# Tuning a minibinder against Nitrososphaerota ferrochelatase

The target is ferrochelatase from Nitrososphaerota, possibly just one domain of it.

Target sequence: MLPKNGYHYDRLKSSLERALSVLGDSSKQNLLLYLTTHGISFEEGQCSVAEIENALRRVFGSGSTIITDRMHRELQSIPE

Starting binder: SNEEEKNEAILISIFRLLYHVKMYYDENGEKLSKIAKKFIKKGEKIALKLIKNPGEELSEKDKKELIKILDELAKEKPKFAEEVEELKELLQ

The structures here are computer models, so every effect on binding is a prediction rather than a measurement.

## The middle of helix 1

Round 1 tries F15V. The binder's F15 rests against the target's N30, L31, Y34 and V59. With F15V in place, the binder is predicted to bind worse. The model finds no reliable pose, perhaps because valine is too short to span those residues.

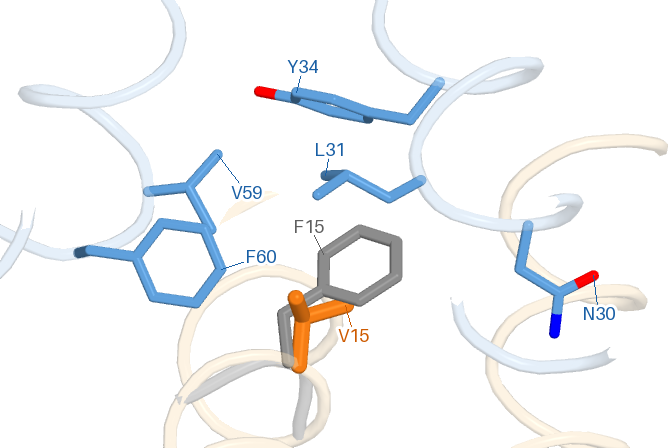
F15V laid onto the earlier design's pose by N30, L31, Y34, V59 and F60, with the old side chain gray, the new one orange and the target's residues blue. In every panel, a dashed line is a polar contact in that particular model; some don't hold up in repeat predictions, and the text doesn't count them.

Round 2 replaces the same ring with leucine, F15L. The computed verdict is detrimental, again without a trustworthy pose. Leucine reaches further than valine, so greasiness alone seems insufficient: the site may need a broad, flat ring.

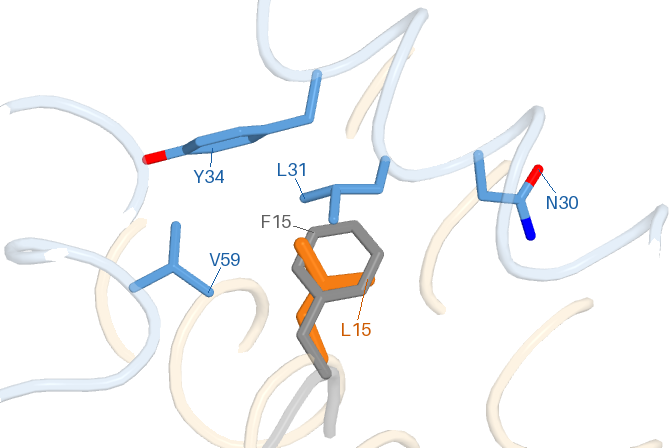
F15L beside the target's N30, L31, Y34 and V59.

Round 3 puts an acid there, F15E. This variant is predicted to lower affinity, and its placement is uncertain. Losing the ring is the common thread, and burying a charge near the target's L31 and V59 would likely add a cost.

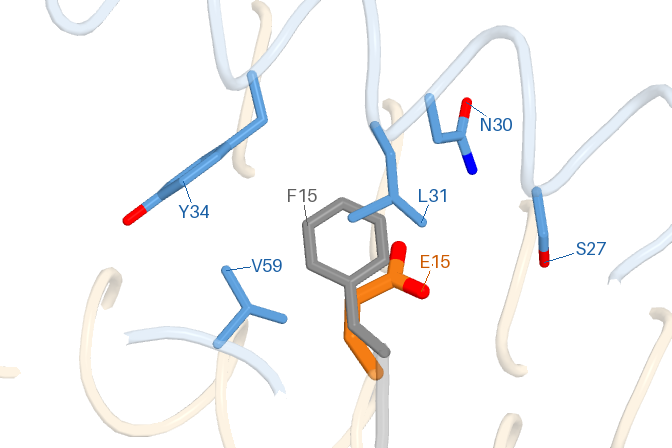
F15E with the target's S27, N30, L31, Y34 and V59.

## Helix 2

Round 4 makes I51V, changing a binder residue that leans on the target's N30, L33 and Y34. The binder is expected to bind worse, and no dependable pose emerges. Valine is just one carbon smaller, which suggests that isoleucine's full reach matters.

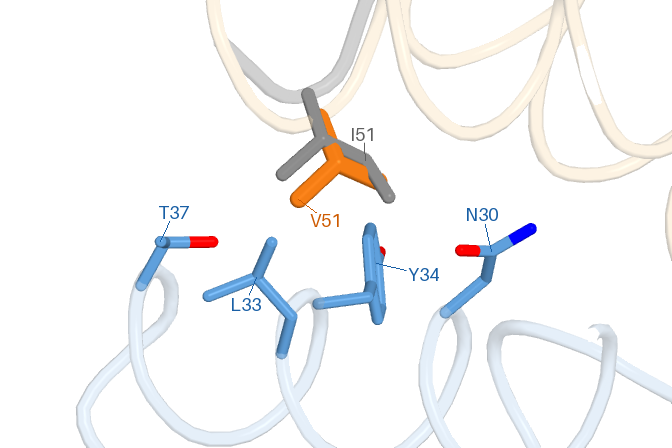
I51V near the target's N30, L33, Y34 and T37.

Round 5 tests E44Y. The binder's E44 sits against the target's S26 and S27, hydrogen bonds to S27's side chain and backbone, and uses its own backbone to bond to N30. The modelled verdict is strongly detrimental, with no settled pose. A bulky ring is probably a poor substitute for a carboxylate at this polar spot.

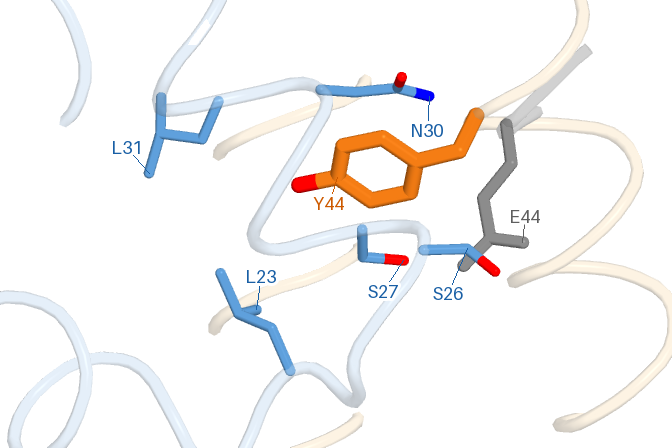
E44Y among the target's L23, S26, S27, N30 and L31.

## Across both helices

Round 6 combines R16L/Y19F/L48F. The binder's R16 lies on the target's V59 and F60 and hydrogen bonds to the backbone of R58 and V59. Its Y19 covers the target's V22, L23, F60 and I67, while its L48 only grazes N30 and L33. The variant is predicted to lower affinity and cannot be placed reliably. Leucine cannot make arginine's side-chain hydrogen bonds, but the three effects are inseparable here.

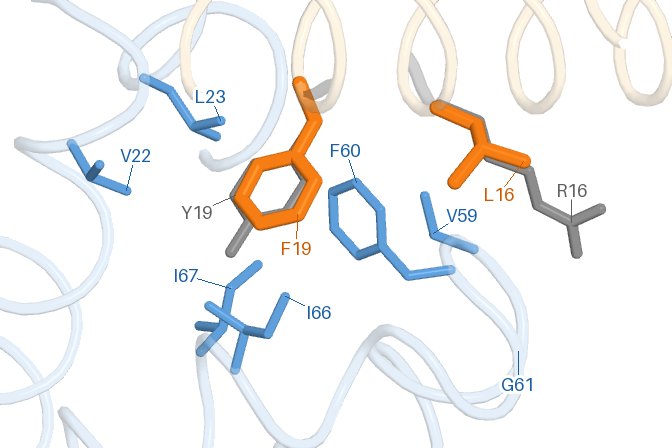
Y19F and R16L with the target's V22, L23, V59, F60, G61, I66 and I67.

Round 7 brings L11F/I12Y/L18Y. The binder's L11 touches the target's Y34, I12 touches V59, and L18 just brushes S27. With these in place, predicted binding is far worse, and the pose is unresolved. Three new rings may crowd the interface, though none can be singled out.

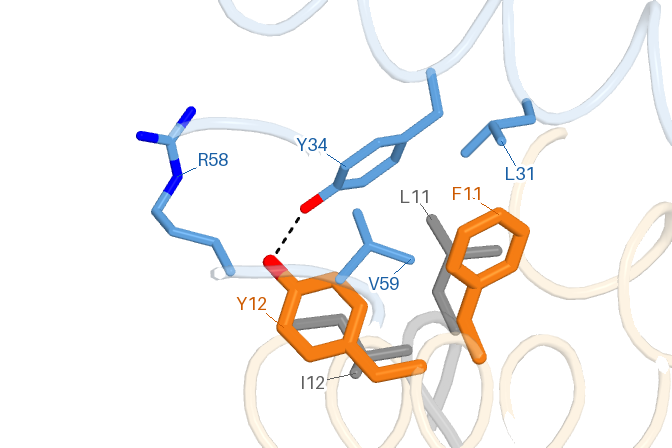
I12Y and L11F by the target's L31, Y34, R58 and V59.

Round 8 tries E8D/K22Q/L48F. The binder's E8 lies against the target's Y34 and hydrogen bonds to it and H38. Its K22 rests on V22 and L23, and L48 makes only glancing contact. The computed verdict is strongly beneficial, and this becomes the working design.

D8 keeps its contacts with Y34 and trades the H38 bond for a salt bridge with the target's R58. Q22 stays on L23 and hydrogen bonds to S27 and the backbone of G24, while F48 settles on L33. The binder's R16 loses its bond to R58's backbone. Better polar pairing and fuller packing could both help, but the credit belongs to the set.

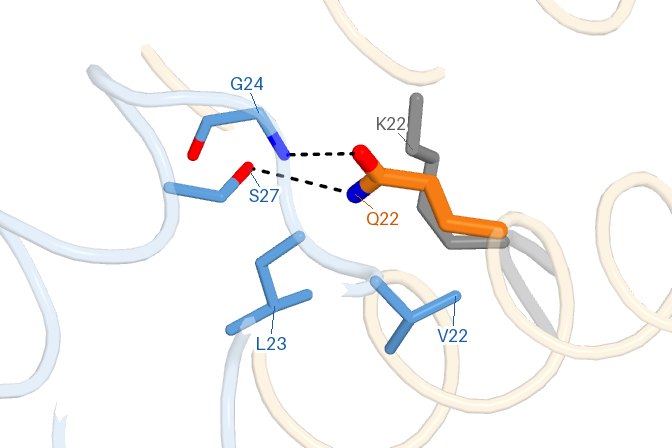
K22Q with the target's V22, L23, G24 and S27.

## Polar contacts and outlying positions

Round 9 makes E44K, reversing the charge that faces the target's S26 and S27. The variant is predicted to lower affinity sharply, and no credible pose is found. Lysine is longer and its side chain cannot accept hydrogen bonds, so this result, like tyrosine's, suggests a preference for a compact acceptor.

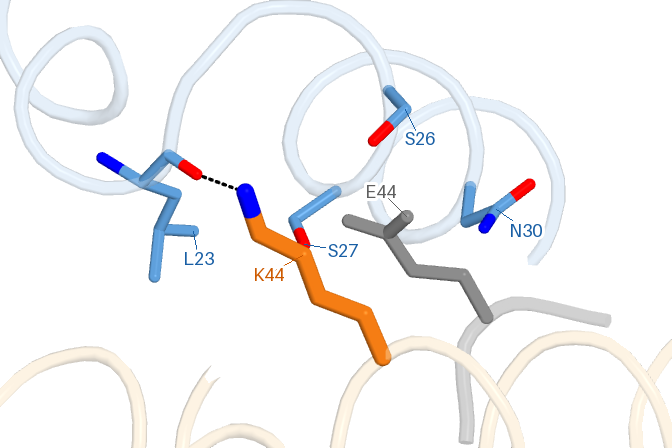
E44K near the target's L23, S26, S27 and N30.

Round 10 tests E83N on the binder's helix 4, where the glutamate has no lasting contact with the target. The binder is expected to bind better, and the mutation joins the working design. N83 makes no lasting contact either, so the interface does not explain the gain.

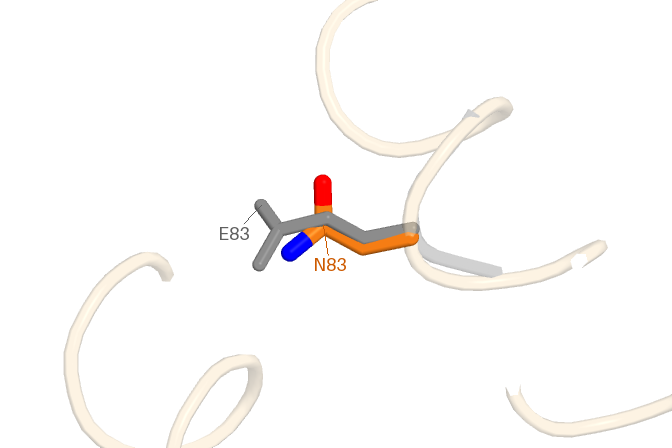
E83N, with no target residue close enough to draw.

## Along helix 1

Round 11 tries Y19R, replacing the binder ring that covers the target's V22, L23, F60 and I67. The modelled verdict is strongly detrimental, with no convincing pose. These partners are all hydrophobic and probably offer little to compensate a buried charge.

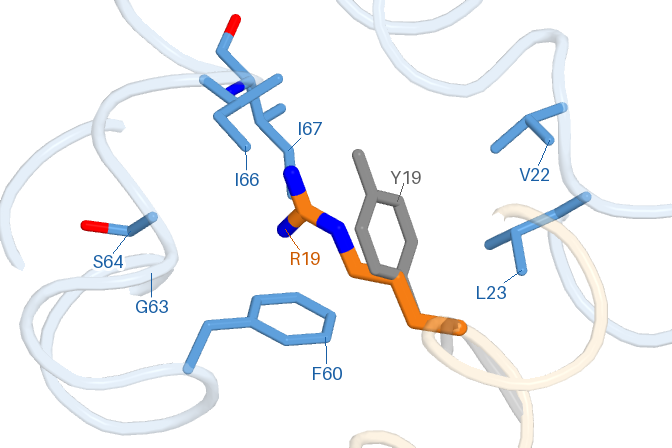
Y19R laid onto the earlier design's pose by the target's V22, L23, F60, G63, S64, I66 and I67.

Round 12 makes Q22S. The binder's Q22 touches the target's L23 and hydrogen bonds to G24 and S27. The variant is predicted to roughly preserve affinity, and Q22 stays. Serine gives up those contacts and touches V22, while the binder's F15 picks up the target's F60. Either the glutamine's bonds add little or the new packing offsets their loss.

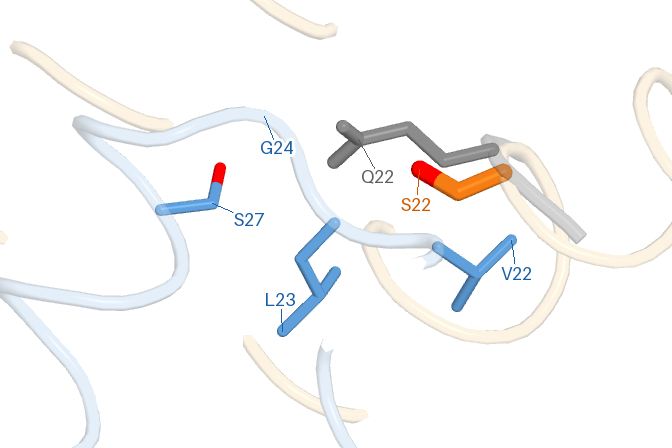
Q22S beside the target's V22, L23, G24 and S27.

Round 13 tests L11A, at the binder leucine that lies against the target's Y34. With alanine in place, predicted binding is far worse and the pose is uncertain. A methyl group likely leaves that ring poorly covered, so even a residue with one partner can matter greatly.

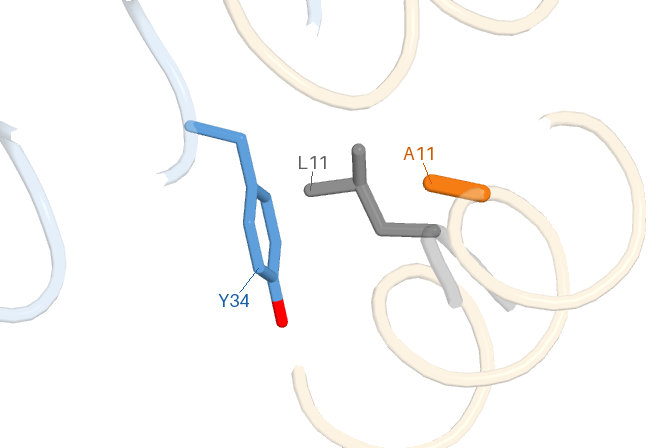
L11A next to the target's Y34.

## Helix 2 and its surroundings

Round 14 makes E44D, changing the binder acid that meets the target's S26, S27 and N30. The computed verdict is beneficial, and D44 enters the working design. It loses the bond to S27's backbone but keeps the other contacts, and the binder's F15 now reaches the target's F60. The shorter acid may let the helices seat more snugly while still accepting a hydrogen bond.

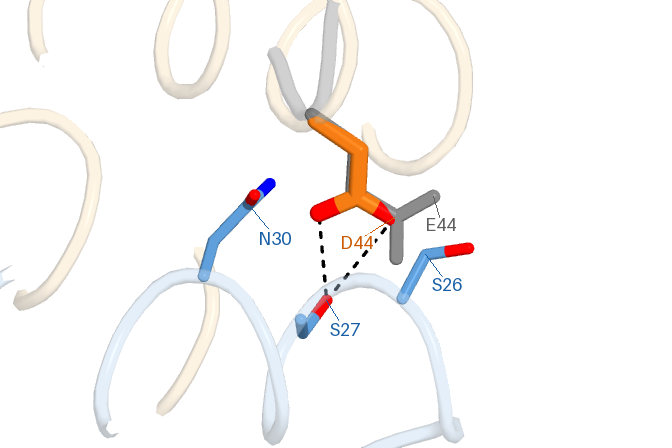
E44D with the target's S26, S27 and N30.

Round 15 tries F48M, where the binder's ring rests on the target's L33. The variant is predicted to leave affinity about the same, so F48 stays. Methionine only skims N30, and the binder's R16 stops packing against the target's V59. The L33 contact appears dispensable.

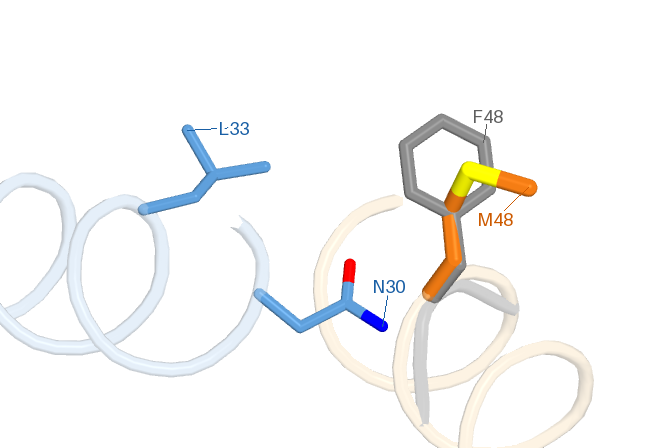
F48M near the target's N30 and L33.

Round 16 tests H20L on helix 1, at a binder residue with no persistent target contact. The binder is expected to bind about as well, and the mutation is not kept. Leucine does not engage the target either, which probably explains the indifference.

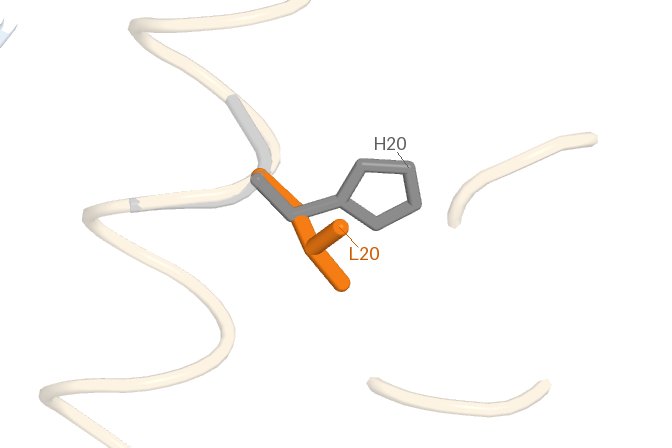
H20L, with no target residue near enough to show.

Round 17 combines R16Y/M23L/D44W. The binder's R16 lies on the target's V59 and F60 and bonds to V59's backbone, M23 touches V22, and D44 meets S26, S27 and N30. The modelled verdict is strongly detrimental, without a reliable pose. Tryptophan at 44 is a suspect, given how tyrosine fared there, but the other mutations may contribute.

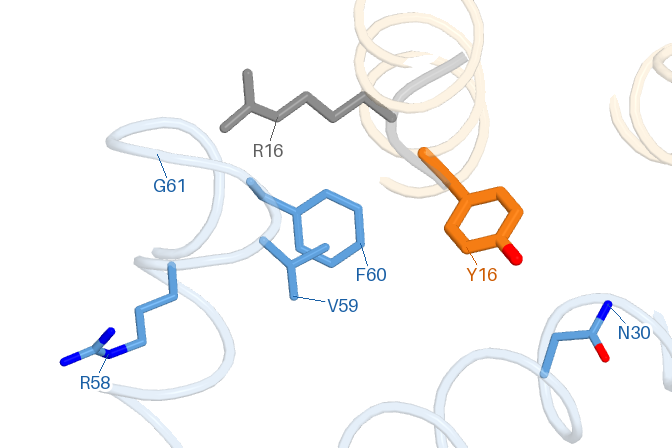
R16Y with the target's N30, R58, V59, F60 and G61.

Round 18 makes F48K, again replacing the ring on the target's L33. The variant is predicted to roughly preserve affinity, and F48 is retained. Lysine barely reaches N30, while the binder's D44 gains a hydrogen bond to the target's S26. Tolerance of both methionine and lysine suggests a forgiving edge position.

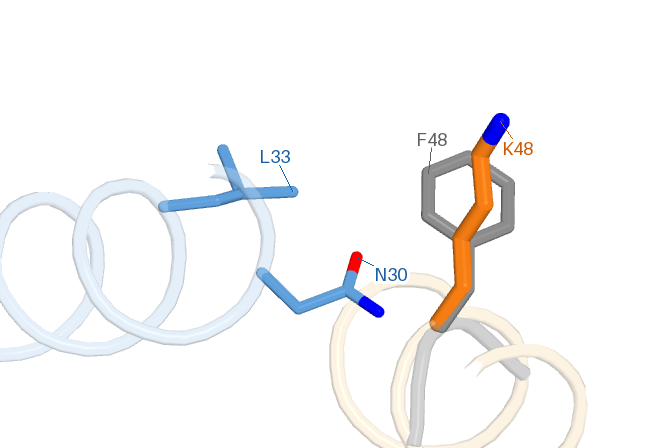
F48K beside the target's N30 and L33.

## What this target wants

The best design comes from round 14 and carries E8D/K22Q/E44D/L48F/E83N. It has a confidently modelled interface and is predicted to bind far better than the starting binder.

Final binder: SNEEEKNDAILISIFRLLYHVQMYYDENGEKLSKIAKKFIKKGDKIAFKLIKNPGEELSEKDKKELIKILDELAKEKPKFAENVEELKELLQ

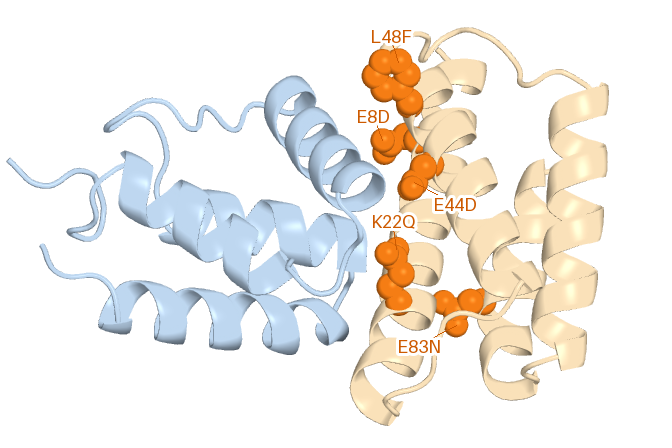
The final complex, with the target pale blue, the binder pale orange and the side chains that differ from the start as orange spheres.

The predictions favor a hydrophobic core built from the binder's L11, F15, Y19 and I51. Position 15 prefers its aromatic ring across the target's L31, Y34 and V59, and 19 prefers tyrosine to arginine against V22, L23, F60 and I67. Positions 11 and 51 want full-sized aliphatic side chains against Y34. The binder's I12 and R16 also contact the target's V59, but were changed only in combinations.

Around that core, the models favor a short acid at binder position 44, facing the target's S26 and S27. Aspartate at 8 pairs with the target's R58, though its benefit was never isolated. Positions 20, 22 and 48 tolerate some variation, and asparagine at 83 is favored for reasons the contacts do not reveal. The predictions argue against shrinking the core side chains, putting a charge at 15 or 19, and placing a large ring or lysine at 44.